# Design review: a minibinder against a bacterial nucleotidyltransferase domain

The target is a bacterial protein containing a polymerase beta nucleotidyltransferase domain, and the sequence used may cover only that domain.

Target sequence: MNKKIKENLYHLIKERVVSGYDPRAIYIFGSFARGEETEMSDIDILIEKETDQKLPLRSSYVRSLLRGIAYPLDILVYTSKEINEKKNDQYSVVYNALVGGIKIYERQQSESSKE

The starting binder, 73 residues long: MTLRELFEELAREDPRNAEMYMEMIELLEEYDEDDGGGESALDVELTDQMREIVADDIRENPRRWYRRLRRAQ

The target's site centers on a helical stretch carrying Leu55, Pro56, Leu57, Ser60, Tyr61 and Arg63. Nearby lie Leu76 and the acidic Asp42, Asp44 and Asp74. Every structure and binding outcome here is computed, not measured. Each step makes one change to the template, meaning the best design so far.

## Step 1: R64K

R64K is predicted to leave the binder's hold neither tighter nor looser, so the template stands. Arg64, in binder helix 4, rests against the target's Arg63 despite their like charges. Lysine instead forms a salt bridge with target Asp42, but the binder's Arg67 loses its own bridge there, and binder Trp65 and Arg68 also give up contacts. The gains and losses may cancel.

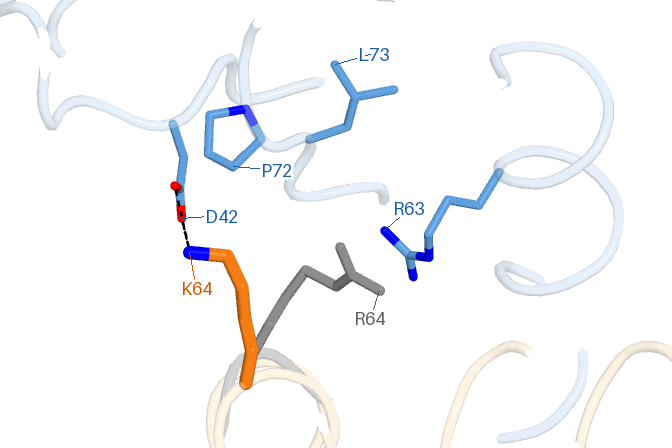
R64K near target Asp42 and Arg63, with the old side chain gray, the new one orange and target residues blue. Each close-up shows one of several predicted models, with close polar atoms joined by dashes; the description keeps to bonds found in a majority of the models.

## Step 2: R71E

Set against the template, R71E is modelled as an equivalent binder and is not kept. Arg71, further along binder helix 4, pairs with the target's Asp44 and Asp74 and leans on Val93. Glutamate makes no lasting contact. Since even charge reversal is tolerated, these salt bridges seem to contribute little, perhaps because water competes for the charges.

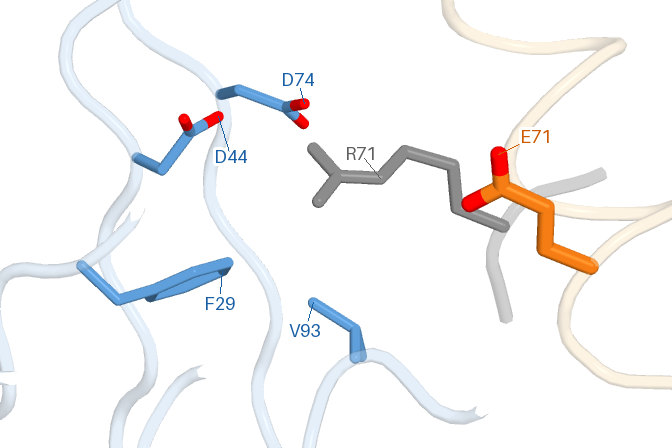
R71E with target Asp44, Asp74 and Val93.

## Step 3: D57L

In the D57L variant, predicted binding is weaker than in the template, which stays. Asp57, in binder helix 3, hydrogen-bonds to the target's Ser60 and forms a salt bridge with Arg63. Leucine can do neither, and the variant cannot be placed on the target with confidence. Its contacts are therefore unknown, but the aspartate plausibly helps fix the binder's position.

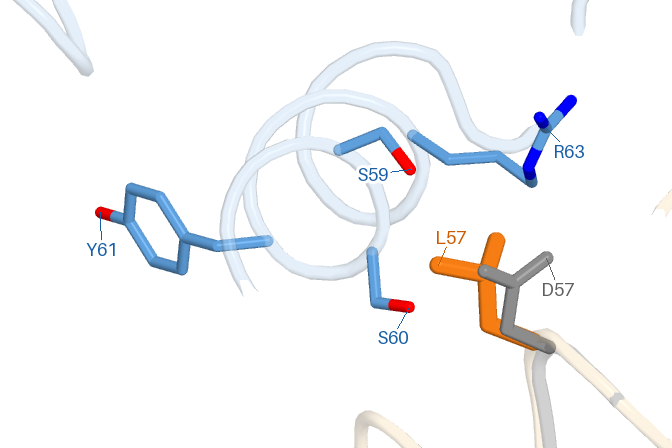
D57L, laid onto the template's pose, with target Ser60 and Arg63.

## Step 4: R71M

Against the template, R71M likely ties on binding and is set aside. Methionine gives up the binder's salt bridges to target Asp44 and Asp74 and only grazes Val93. As with glutamate, the result suggests that position 71 does not need a positive charge.

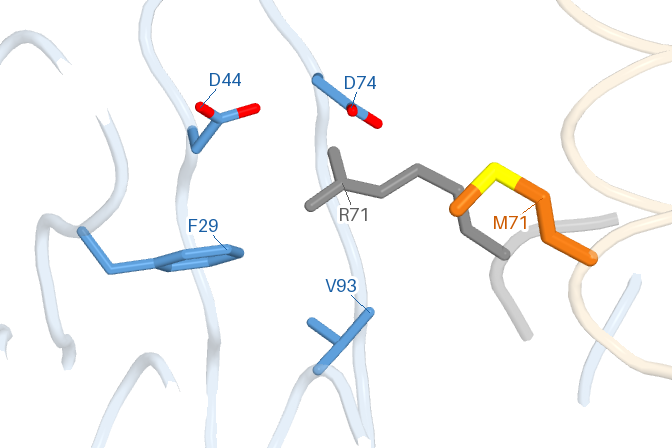
R71M with target Asp44, Asp74 and Val93.

## Step 5: R64A

R64A has a neutral influence on predicted binding, leaving the template unchanged. Alanine removes the like-charge pairing with target Arg63 but makes no steady contact itself. The binder's Arg68 also lets go of target Ser59 and Leu76. A long side chain appears dispensable at position 64.

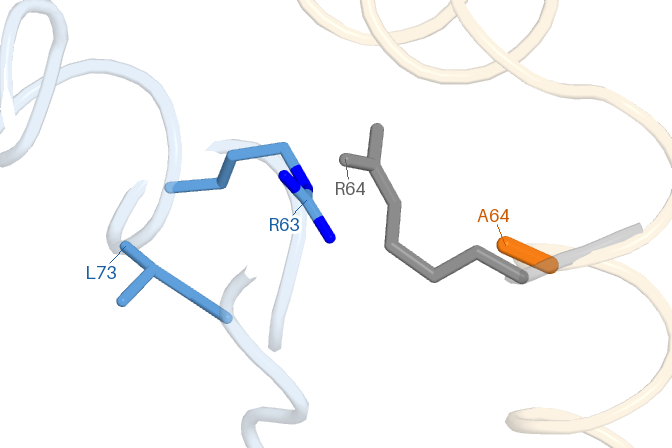
R64A with target Arg63 and Leu73.

## Step 6: R68M

R68M gives a far tighter predicted hold and becomes the template. Arg68, in binder helix 4, hydrogen-bonds to the target's Ser59 and Pro56 backbone, but it also lies against Leu76 and near the positive Arg63. Methionine retains only the Leu76 contact, while binder Arg67 gains a salt bridge to target Asp74.

A partly buried charge is costly, especially beside another of the same sign. A flexible, neutral chain probably covers Leu76 without that cost, outweighing the lost hydrogen bonds.

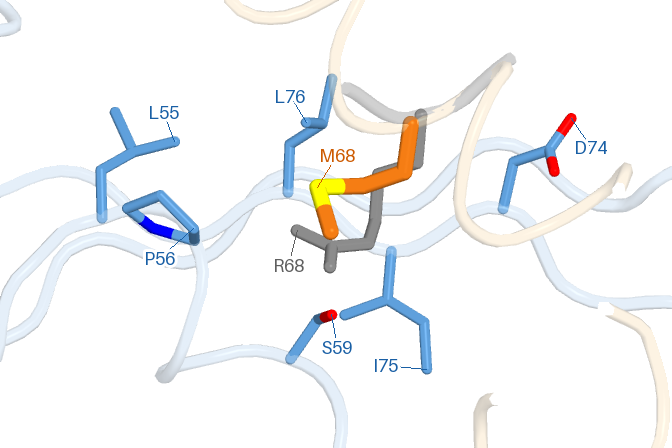
R68M with target Pro56, Ser59 and Leu76.

## Step 7: L28N

Set against the new template, L28N is a weaker binder in the prediction and is dropped. Leu28, in binder helix 2, sits against the target's Pro56, which asparagine hardly reaches. A proline ring offers a nonpolar surface and no hydrogen-bond donor, so a polar amide is likely a poor partner.

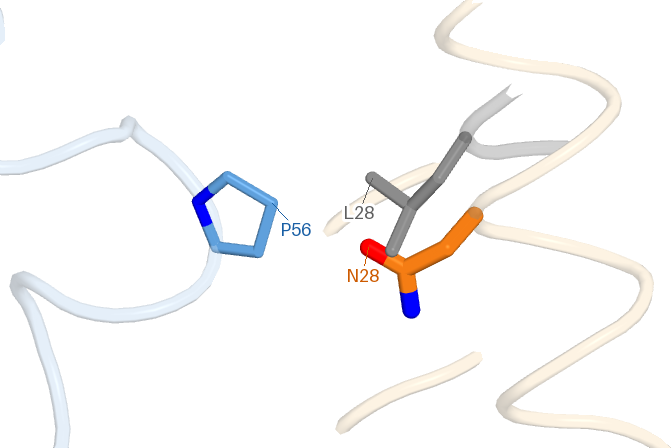
L28N with target Pro56.

## Step 8: M68L

In the M68L variant, computed binding is weaker than in the template, so methionine stays. Leucine keeps the contact with target Leu76 and adds Leu55 and Pro56, while binder Met50 and Ile53 gain contacts too. However, the binder's Leu28 and Ala41 come off Pro56, and its Arg67 loses target Asp42. The branched side chain may shift the fit, gaining local contact at its neighbors' expense.

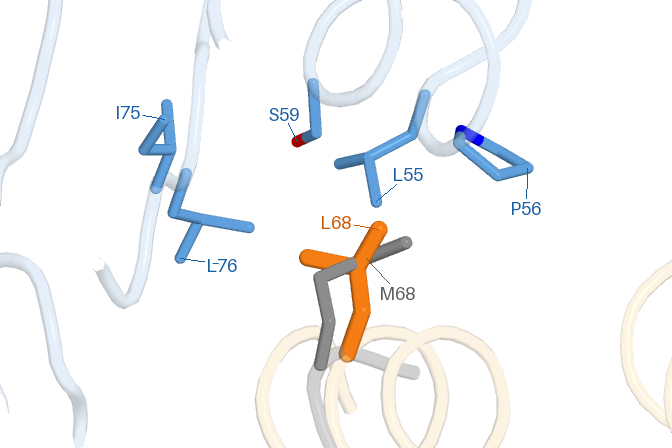
M68L with target Leu55, Pro56 and Leu76.

## Step 9: I53L

Against the template, I53L likely wins on binding and is carried forward. Ile53, in binder helix 3, touches the target's Ser60 and Tyr61. Leucine meets only Tyr61, and binder Trp65 loses its hydrogen bond to Ser60. These losses do not explain the gain. Leucine generally suits a helix better than isoleucine does, which may help.

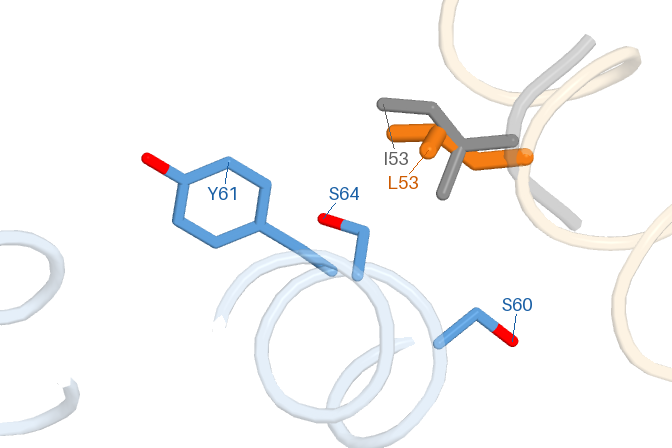
I53L with target Ser60 and Tyr61.

## Step 10: A72S

A72S has a neutral effect on modelled binding and is not adopted. Ala72, near the end of binder helix 4, rests on the target's Leu55 and makes a backbone hydrogen bond to Tyr78. Serine keeps the first contact and loses the second, suggesting that the hydrogen bond is expendable.

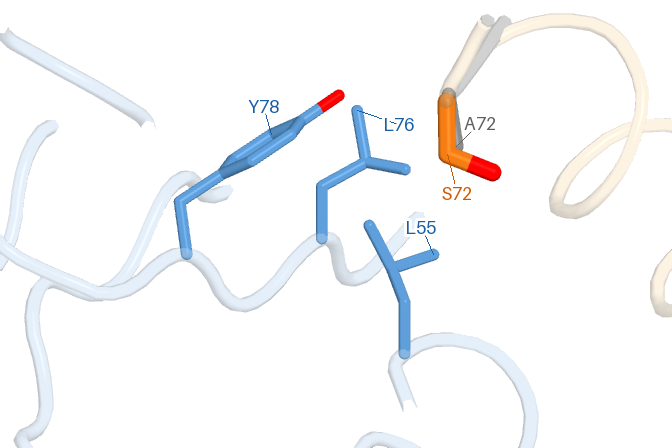
A72S with target Leu55 and Tyr78.

## Step 11: L69A

L69A makes the predicted hold far looser, and the template keeps its leucine. Leu69, in binder helix 4, packs against the target's Pro56. Alanine falls short of the ring, and the binder's Gln73 also loses a backbone hydrogen bond to target Lys86. The size of the drop suggests that nonpolar bulk here supports the interface, and possibly the binder's own fold.

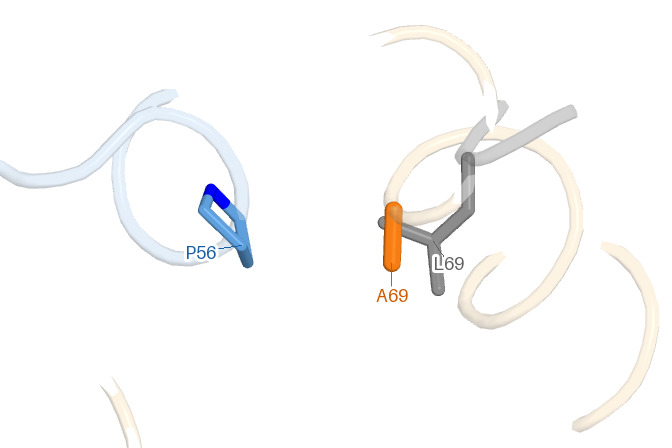
L69A with target Pro56.

## Step 12: W65F

Set against the template, W65F is predicted to be a stronger binder and takes its place. Trp65, in binder helix 4, lies on the target's Pro56, whereas phenylalanine only brushes Pro56 and Ser60. The contacts alone do not account for the improvement. Tryptophan's hydrogen bond to Ser60 is already absent after I53L, so a smaller ring without a polar group may fit more comfortably.

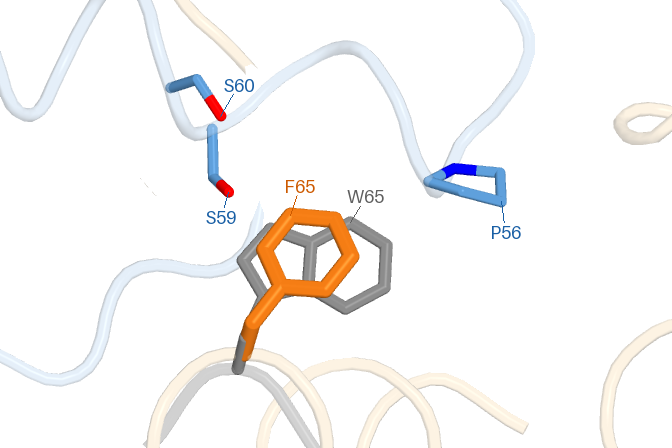
W65F with target Pro56 and Ser60.

## Step 13: A72I

In the A72I variant, binding is expected to be about as strong as in the template, which is retained. Isoleucine reaches both Leu55 and Pro56 on the target, and binder Tyr31 gains contact with Leu55, but the backbone bond to target Tyr78 goes. Extra nonpolar contact here brings no evident net benefit.

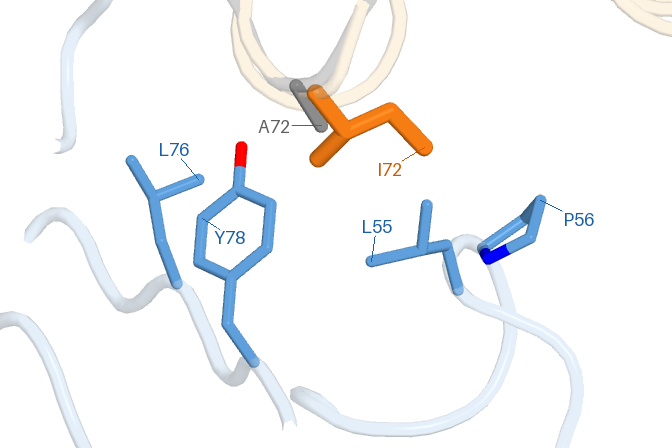
A72I with target Leu55, Pro56 and Tyr78.

## Step 14: G37S

Against the template, G37S likely ties on binding and is left out. Gly37 sits in the binder's loop between helices 2 and 3, and neither glycine nor serine holds a contact with the target. The loop appears to tolerate a slightly less flexible residue.

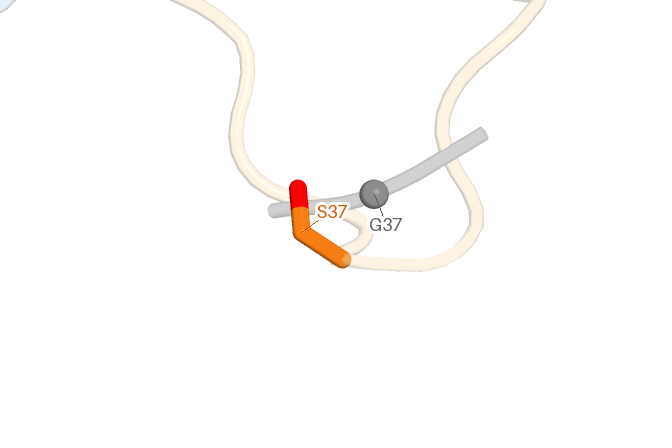
G37S, with no target residue close enough to be drawn.

## Step 15: M50Q

M50Q is neutral for predicted binding, so the template stands. Met50, in binder helix 3, only skims the target's Gln53 and Leu57, and glutamine does the same. With so little contact, the polarity of this side chain probably matters little.

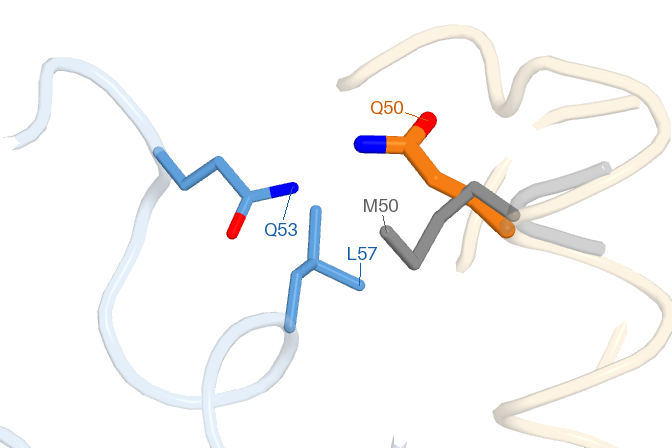
M50Q with target Gln53 and Leu57.

## Step 16: A72R

A72R loosens the computed hold and is discarded. Arginine still touches the target's Leu55 and loses the backbone bond to Tyr78. Serine and isoleucine lose that bond without penalty, so the likelier cause is a long, charged side chain beside a nonpolar patch.

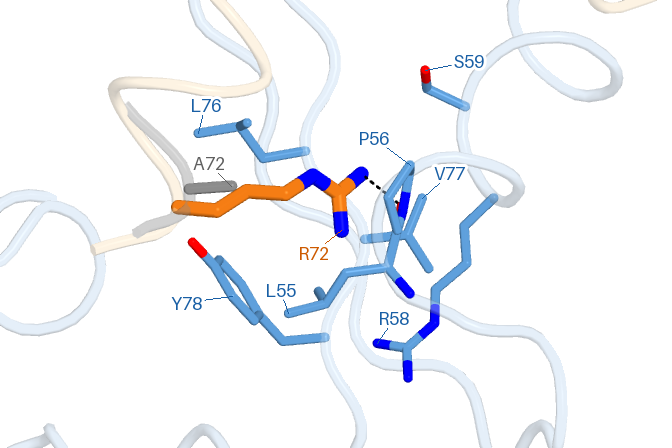
A72R with target Leu55, Arg58 and Tyr78.

## Step 17: R64Y

Set against the template, R64Y is modelled as a weaker binder and is not kept. Tyrosine leaves the target's Arg63, hydrogen-bonds to Asp42 and lies against Asp42 and Pro72. These contacts look favorable and do not explain the loss. Since lysine and alanine are tolerated in the starting design, the rigid ring may be the difficulty.

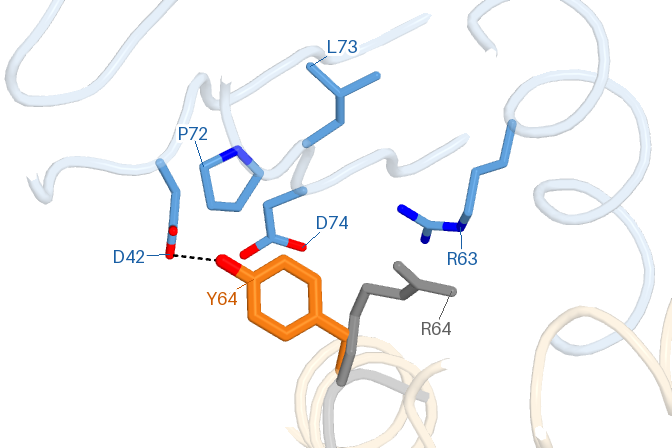
R64Y with target Asp42, Arg63 and Pro72.

## Step 18: L69I

In the L69I variant, predicted binding is about as strong as in the template, and leucine stays. Isoleucine touches the target's Pro56 only lightly, but the binder's Met68 now meets that ring. Unlike alanine, isoleucine preserves the nonpolar bulk, which seems to matter more than its exact shape.

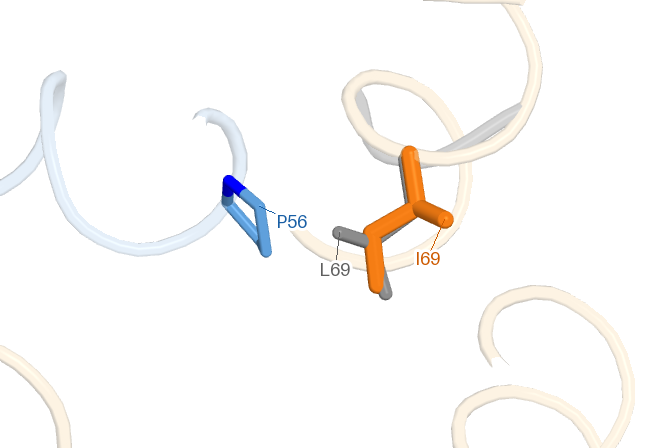
L69I with target Pro56.

## The resulting design

The best design overall carries R68M, I53L and W65F. It is predicted to bind far better than the starting design, with a confidently modelled interface.

Final sequence: MTLRELFEELAREDPRNAEMYMEMIELLEEYDEDDGGGESALDVELTDQMRELVADDIRENPRRFYRMLRRAQ

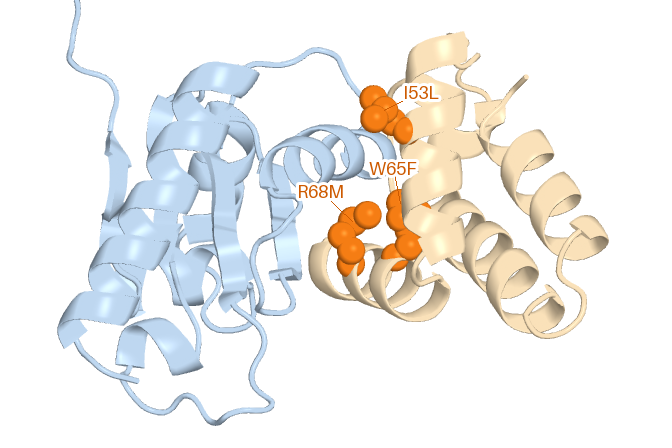
The final complex, with the target pale blue, the binder pale orange and the side chains changed by R68M, I53L and W65F as orange spheres.

## What the target wants

The predictions favor nonpolar cover for the target's Pro56 and Leu76. On the binder, that means leucine at 28, leucine or isoleucine at 69, and methionine at 68 in preference to arginine or leucine. They also favor Leu53 against target Tyr61, phenylalanine over tryptophan at binder position 65, and binder Asp57 as the polar partner of target Ser60 and Arg63. The binder's Leu3, Val44 and Leu46 cover target Leu57, though their importance is untested.

Binder positions 37, 50 and 71 accept the substitutions tried, 64 accepts lysine or alanine, and 72 accepts serine or isoleucine. The predictions argue against shrinking Leu69, making Leu28 polar, replacing Asp57 with a nonpolar residue, and placing tyrosine at 64 or arginine at 68 or 72. Overall, they reward a well-fitting nonpolar center more than added contacts around its edge.